Mutating a minibinder against the endoribonuclease YbeY

A binder at this site on YbeY, an endoribonuclease from the Patescibacteria group, faced a mixed chemical problem. Aliphatic and aromatic side chains lay among serines, lysines and glutamates, across both strands and helices. Covering the nonpolar groups could release ordered water, but covering a polar group without giving it a new partner could cost more than it returned.

Target sequence: MKETLSVINKTKSRIPVLPILRIKNDILGPKYSLSIAYVNEKTSRELNKKWRHKDCPTNVLSFSLSKNSGELILAPSVIKKETKKFNKNFRDLLGFLVIHGMLHLKGMSHSSRMERAEQKNDKKYFGGHRRGHPHDESRRGRV

Starting binder, 81 residues: HLTEFDKIDIQVFMLVQRVENKNVTGESLKTKKEILAMAKKLFKLTGENAAKGGKSKKLQKEIRALFSKMESAAYKFIKDN

In silico complex, binder last:
């Protein structure tokens, strides 16, 4: 198996088309092996509790497995509930969270540096400054 | 921070999602069921290791061996189907 991107949707949600492979290669490199799963809210909560010790659902979980491999687990139902909070439509918020997750996999911590990288990539792939100010996400304390 | 065995558990979870997603019949169905049975045993073993503080060398060796087998079978199954 030589594929460097796997995306599985385990939910009934329609997932908009995103340029995930291009973003992955830009942020993580072409040789990085990334797996993405879209899961329901119950599964998100279970995994967050098991691996992060937080008994609540969450929009994205990122797990670095090695220098060149990692996994993202996203909960579309949670993300849809957050669209107004982030002042983004579902597609743009999903894309932002994929970028956010990849920056965590790259080893970045929540910081001004990570925030700038998020904004740069969000602007490049999703138009960044359309409606709503990107800084709202950093001030809300979301993981 | 994630231990080696936490990472195995997460990897097994993701492989299960990919294997379950394949609709297969015949010999491939038999193979699918064998992979999922290995995954079920792995979840049990990683849970037992965690309950013992993550320090059982016997369980760790068993988990590593079974994961190597399950991972190889799963990747081949996914590639083939």
């Amino acid at each position: 198996m030589k594929e460097t991107l796997s995306v599985i949707n385990k939910t009934k949600s329609r997932i908009p088309v995103l340029p995930i492979l291009r973003i992955k290669n830009d942020i993580l490199g072409p040789k990085y092996s990334l797996s993405i799963a879209y899961v329901n809210e119950k599964t998100s909560r279970e995994l967050n509790k098991k691996w992060r010790h937080k008994d609540c659902p969450t929009n994205v979980l990122s797990f670095s497995l090695s220098k060149n491999s990692g996994e993202l687990i996203l909960a579309p139902s949670v993300i849809k509930k957050e669209t107004k909070k982030f002042n983004k439509n579902f597609r743009d918020l999903l894309g932002f969270l994929v970028i956010h997750g990849m920056l965590h996999l790259k080893g970045m911590s929540h910081s001004s540096r990570m925030e700038r990288a998020e904004q740069k990539n969000d602007k490049k792939y999703f138009g960044g400054h359309r409606r709503g100010h990107p800084h709202d996400e950093s001030r809300r304390g979301r993981v | 921070h994630l231990t080696e065995f936490d990472k195995i558990d997460i990897q097994v979870f993701m492989l299960v999602q990919r294997v379950e997603n394949k609709n297969v019949t015949g010999e491939s169905l038999k193979t699918k069921k064998e992979i999922l049975a290995m995954a079920k045993k792995l979840f049990k073993l990683t849970g037992e290791n965690a309950a013992k503080g993550g320090k059982s060398k016997k369980l760790q060796k068993e988990i590593r061996a079974l994961f190597s087998k399950m991972e190889s079978a799963a990747y081949k199954f996914i590639k083939d189907n």

The binder met the target with its first helix and the loop preceding it. All structures and outcomes described here were computed, and none was measured. Each round introduced one mutation into the best design so far and was judged against that design.

Round 1. The mutation L2F replaced a leucine in the binder's opening loop that rested against target F63. The variant was predicted to bind about as well as the starting design, which was retained. The phenylalanine kept the contact with F63 and also reached target R52. A loop may accommodate a larger hydrophobic group without holding it firmly enough to profit from it.

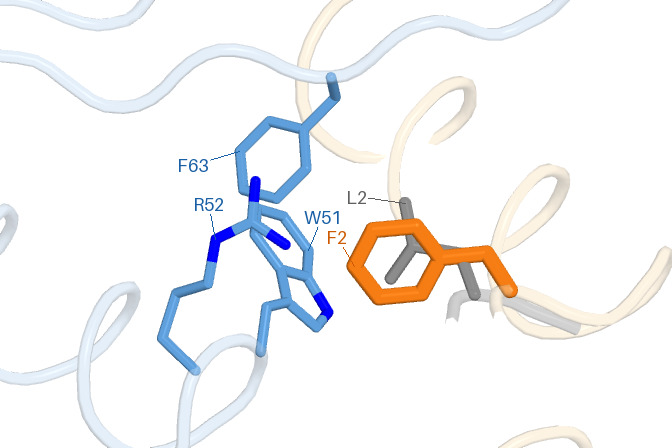
L2F beside target W51, R52 and F63, with the old side chain in gray, the new one in orange and target residues in blue. Dashes in these pictures mark polar contacts in a single prediction; some don't hold up in repeat predictions, and the text doesn't count them.

Round 2. I10G removed the side chain of a first-helix isoleucine that lay against target W51 and F63. Were the binder to take on this mutation, the predicted result would be a large loss of binding. No reliable bound arrangement emerged. Glycine offers no side chain to cover the aromatic rings and also tends to destabilize helices, so either effect could have contributed.

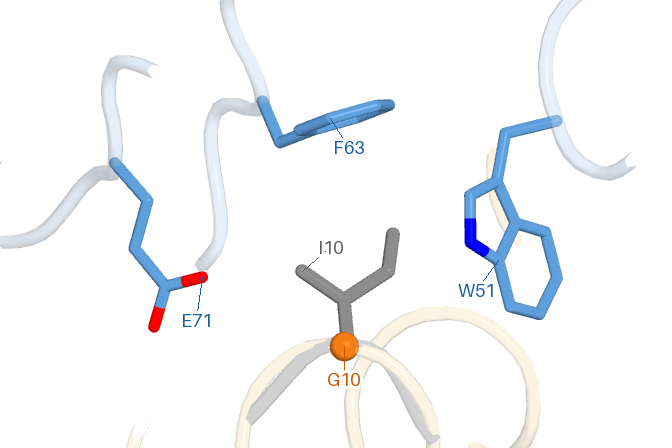
I10G, superimposed on the earlier design's pose, with target W51, F63 and E71.

Round 3. M14V shortened a first-helix methionine that stretched across target strand residues S35, I36, A37, E71 and I73. The mutation was expected to weaken binding. Valine touched only E71. Binder I10 gained target L65, but binder F13 lost target T43 and binder R18 lost its hydrogen bond to target S6. The branched side chain probably could neither follow methionine across the strands nor offer their polar groups anything in exchange.

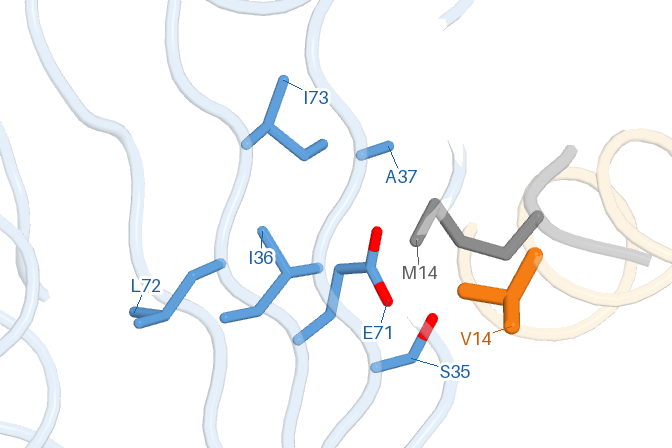
M14V with target S35, I36, A37, E71, L72 and I73.

Round 4. F13I exchanged the first-helix phenylalanine, which contacted target T43, L47 and I73, for a branched aliphatic residue. The variant behaved in the prediction as a severely compromised binder, and it could not be placed on the target with confidence. Both residues are hydrophobic, so the ring's size and flat shape probably mattered in this space between target helix and strand.

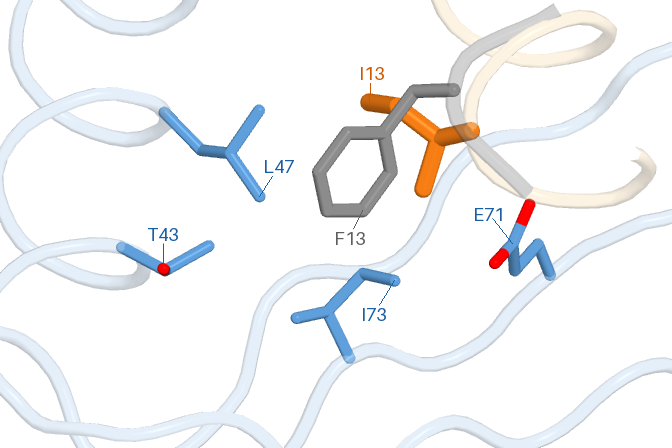
F13I with target T43, L47, E71 and I73.

Round 5. R18A truncated a first-helix arginine that hydrogen-bonded to target S6 and lay along S6 and I8. With this mutation, the computed result was a loss of binding. Alanine only grazed I8. It presumably lacked both the reach to cover this strand and a polar tip to engage the serine.

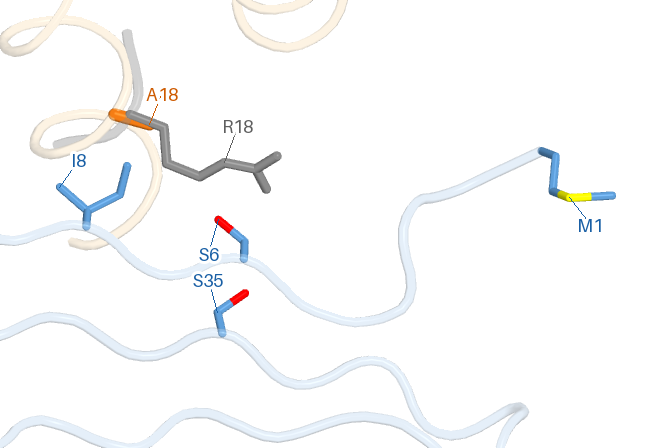
R18A with target M1, S6, I8 and S35.

Round 6. M14E put a carboxylate in place of the methionine that spanned target S35, I36, A37, E71 and I73. It was expected to weaken binding greatly, and the model settled on no dependable complex. A negative charge here would probably be partly stripped of water while lying close to the like charge of target E71.

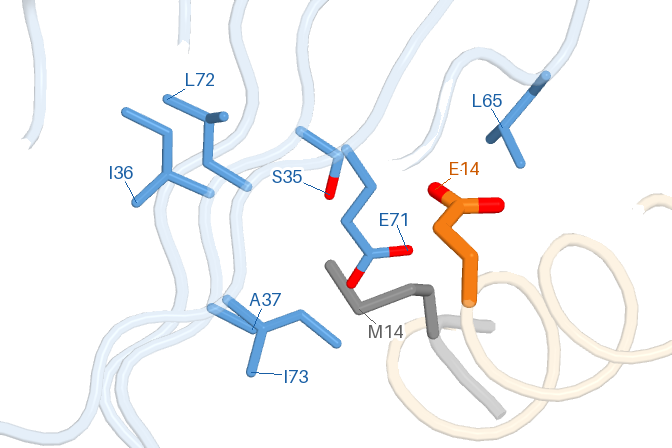
M14E with target S35, I36, A37, L65, E71, L72 and I73.

Round 7. Y75H altered a tyrosine in the binder's third helix that had no persistent contact with the target. The variant was modelled as equivalent to the best design so far. Histidine formed no lasting contact either, which suggested that the position lay outside the working interface.

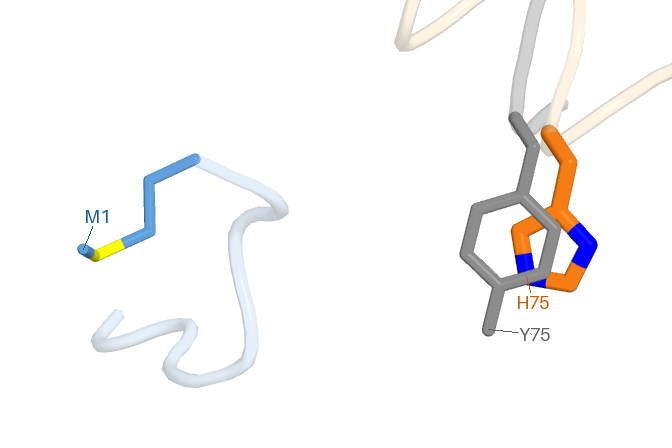
Y75H with target M1.

Round 8. R18K substituted another basic residue for the arginine that touched target I8 and hydrogen-bonded to S6. Were the binder to adopt it, essentially no change in binding would be expected. Lysine hydrogen-bonded to target S35 instead, while binder M14 lost target I36 and I73. A long, positively charged side chain could apparently serve with either serine as its partner. The starting design still stood.

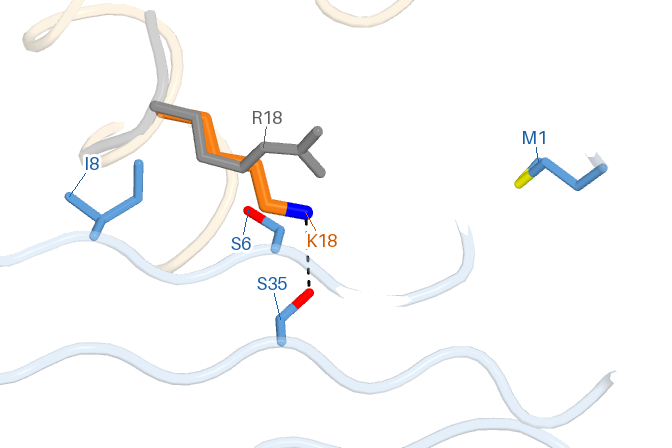
R18K with target M1, S6, I8 and S35.

Round 9. Q17L replaced a first-helix glutamine that leaned on target K10. The mutation was expected to improve binding, and the variant became the best design so far. Leucine touched the same lysine, so no new partner explained the gain. Lysine has a long hydrocarbon stem below its charge, and leucine may have suited that stem better than an amide did. Its strong preference for helices could also have helped.

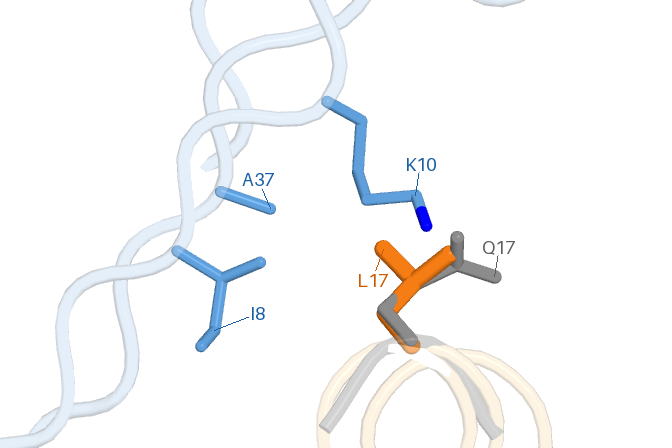
Q17L with target I8, K10 and A37.

Round 10. A73K, made in the design now carrying Q17L, added a charge at a third-helix alanine with no steady target partner. The variant behaved computationally much like its parent and was not kept. The lysine also found no regular partner and probably remained in solvent.

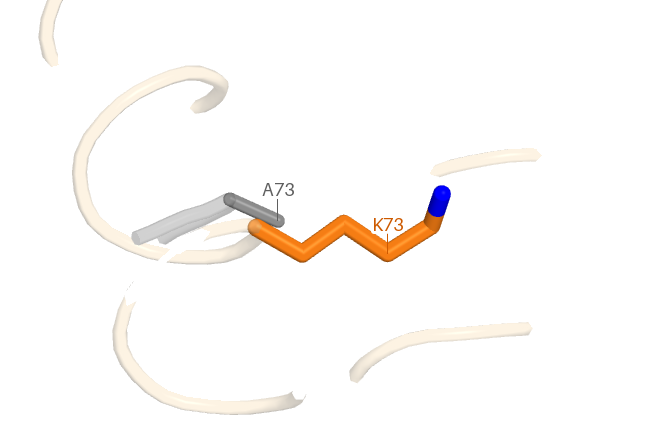
A73K, with no target residue close enough to be drawn.

Round 11. L17T changed the newly introduced leucine, which lay against target K10, to threonine. The predicted result was a loss of binding. Threonine touched target I8 as well as K10, while binder R18 lost its contact with I8. Threonine is smaller, more polar and less favorable in a helix, any of which could have outweighed its additional neighbor.

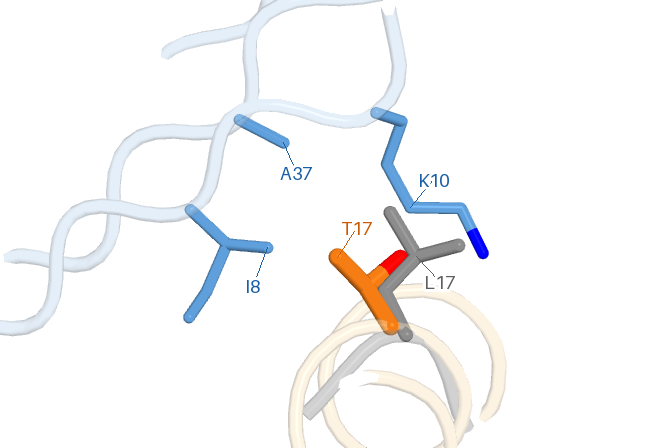
L17T with target I8, K10 and A37.

Round 12. I10M placed a longer, unbranched side chain where isoleucine met target W51 and F63. This was expected to weaken binding. Methionine kept both partners and reached target L65, but binder L2 lost target F63 and binder M14 lost target I73. The compact isoleucine may have fitted without disturbing its neighbors, whereas methionine had more length and flexibility to accommodate.

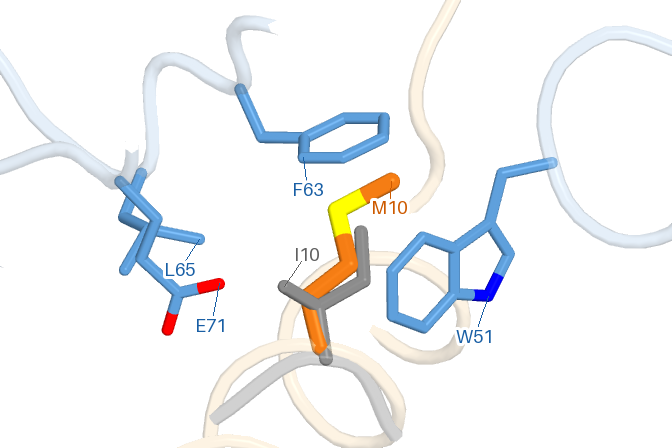
I10M with target W51, F63, L65 and E71.

Round 13. M14S substituted a small polar residue for the methionine lying over target S35, I36, A37, E71 and I73. The variant was predicted to be roughly equivalent to the best design so far, so methionine stayed. Serine hydrogen-bonded to target S35 and E71. Binder I10 gained target L65 and E71, while binder R18 lost its hydrogen bond to target S6. The new hydrogen bonds, which valine could not have made, plausibly offset the lost nonpolar coverage.

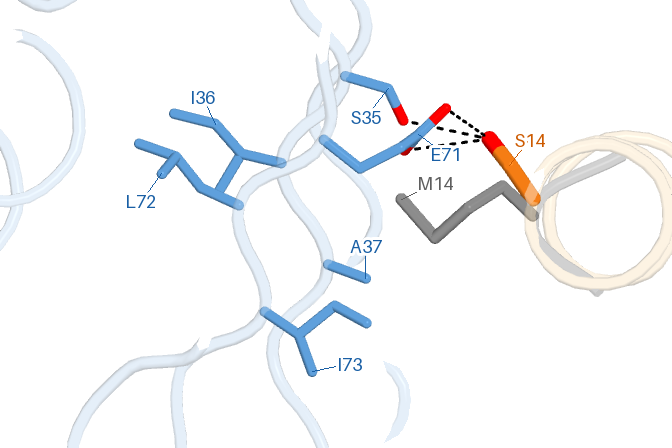
M14S with target S35, I36, A37, E71, L72 and I73.

Round 14. N21D converted a first-helix asparagine touching target I8 into its acidic counterpart. Were the binder to carry it, binding would be expected to remain about the same. Aspartate still touched I8, although binder M14 lost target I36. The two side chains have similar shapes, and the added charge could probably stay hydrated at this edge of the site.

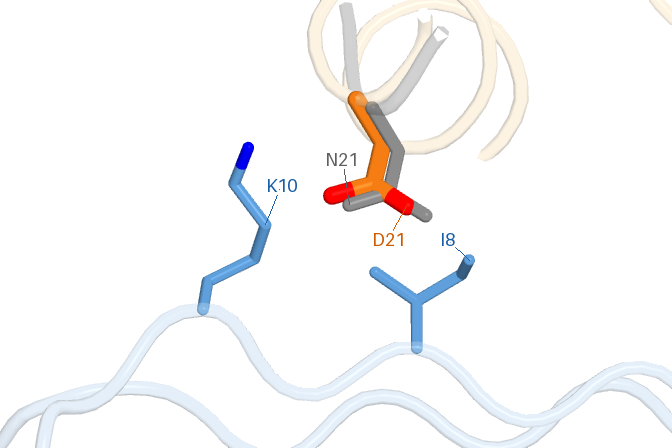
N21D with target I8 and K10.

Round 15. F13I was tried again, now in the presence of Q17L, where the phenylalanine contacted target L47, W51 and I73. It was expected to weaken binding sharply. Once more, no trustworthy placement on the target was found. Leucine at binder position 17 evidently could not compensate for the missing ring.

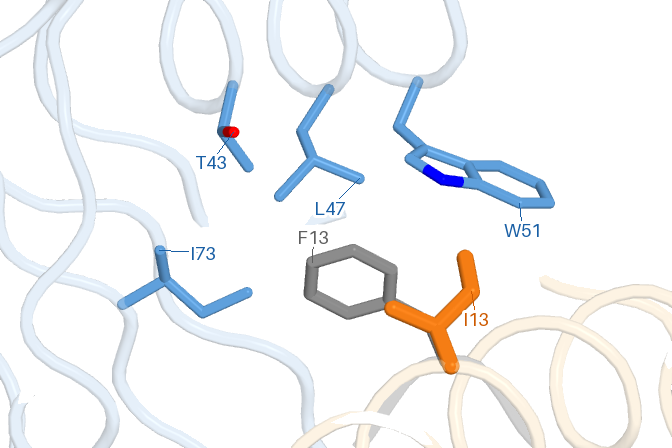
F13I with target T43, L47, W51 and I73.

Round 16. F13L offered a differently branched aliphatic residue in place of the ring that met target L47, W51 and I73. The variant was modelled as a much poorer binder. Leucine retained only L47. Because leucine suits helices well, this result pointed to the ring's reach and shape, more than to helix stability, as what the position required.

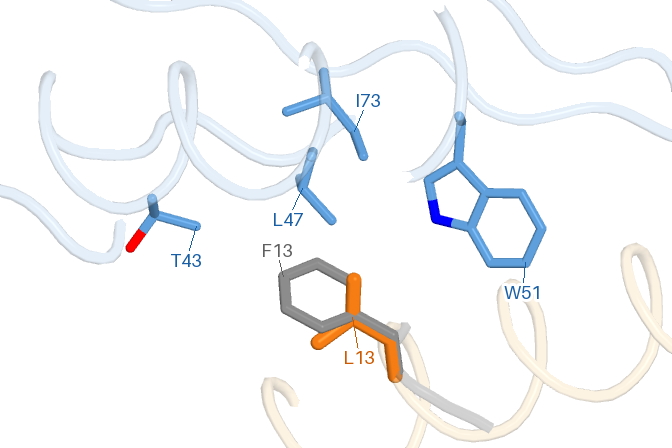
F13L with target T43, L47, W51 and I73.

Round 17. R18Q neutralized the arginine, which in this design formed a salt bridge with target E3, hydrogen-bonded to S6 and lay along S6 and I8. The computed result was a loss of binding. Glutamine kept only the contact with I8. Taken with the alanine and lysine variants, this suggested a need for length and positive charge, which a shorter neutral amide could not supply.

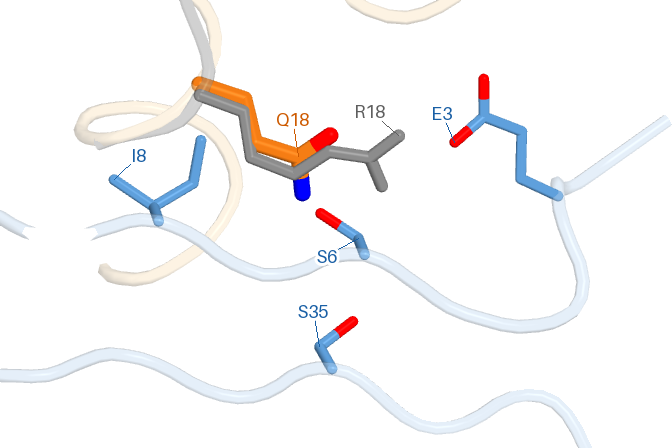
R18Q with target E3, S6, I8 and S35.

Round 18. M14K introduced a positive charge in place of the methionine covering target S35, I36, A37, E71 and I73. It was expected to weaken binding greatly. Lysine touched S35 and E71 but formed no salt bridge. Binder I10 gained target L65, while binder Q11 lost L65 and binder R18 no longer lay against target S6. As with glutamate, the cost of partly burying a charge probably went unpaid, even with an opposite charge nearby.

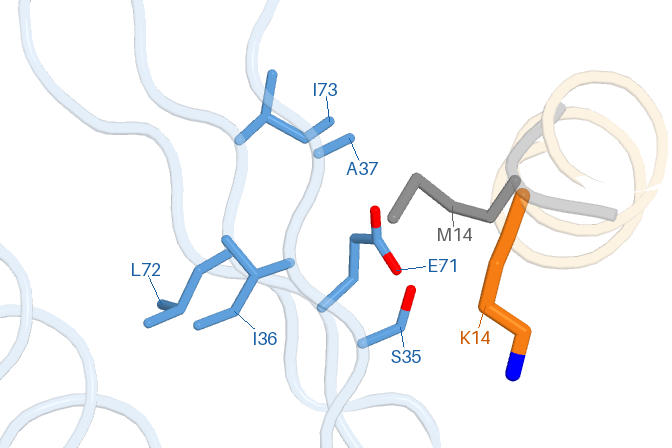
M14K with target S35, I36, A37, E71, L72 and I73.

Round 19. D9W replaced a first-helix aspartate that formed a salt bridge with target K50 and touched W51. The variant behaved in the prediction as a greatly improved binder and became the best design so far. Tryptophan lay against target L47, K50 and W51. Binder L2 and D6 gained target W51, and binder I10 gained target L65. Meanwhile, binder L2 lost target F63, F13 lost W51, and M14 lost I36. Covering this largely nonpolar face of the target helix was probably worth more than an exposed salt bridge, which must compete with water.

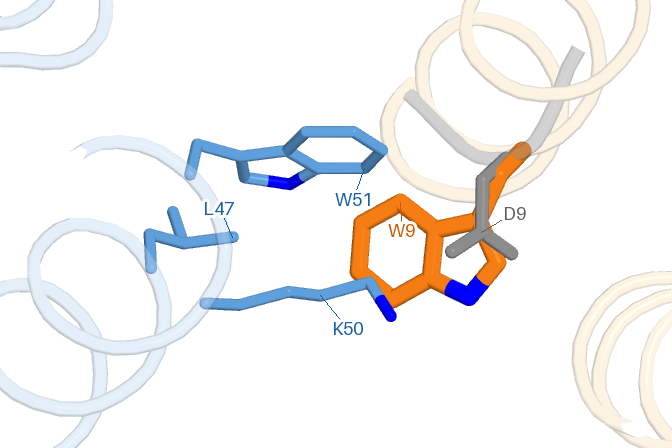
D9W with target L47, K50 and W51.

The best design overall carried Q17L and D9W. Its interface was modelled with confidence, and it was predicted to bind far better than the starting design.

Final binder: HLTEFDKIWIQVFMLVLRVENKNVTGESLKTKKEILAMAKKLFKLTGENAAKGGKSKKLQKEIRALFSKMESAAYKFIKDN

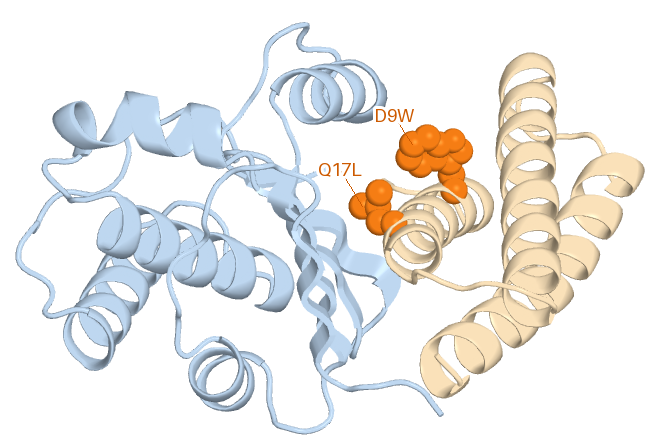
The whole final complex, with the target in pale blue, the binder in pale orange and the side chains that differ from the start as orange spheres.

The predictions favored a hydrophobic core on the binder's first helix. It comprised tryptophan at position 9 against target L47, K50 and W51, isoleucine at 10 against target W51, F63 and L65, and phenylalanine at 13 against target T43 and L47. Leucine was preferred at 17, beside target K10. Position 14, over target S35, A37 and E71, accepted either flexible methionine or hydrogen-bonding serine. Position 18 favored a long basic residue, either arginine reaching target E3 and S6 or lysine reaching S35.

Binder K7 hydrogen-bonded to the backbone of target L65, Q11 touched L65, D6 touched target W51, and E20 formed a salt bridge with target K10, but none of these was varied. The single substitutions tried at binder positions 2, 21, 73 and 75 made little predicted difference.

The predictions argued most strongly against glycine at binder position 10, isoleucine or leucine in place of the ring at 13, and a charge of either sign at 14. They also disfavored methionine at 10, valine at 14, threonine at 17, and alanine or glutamine at 18.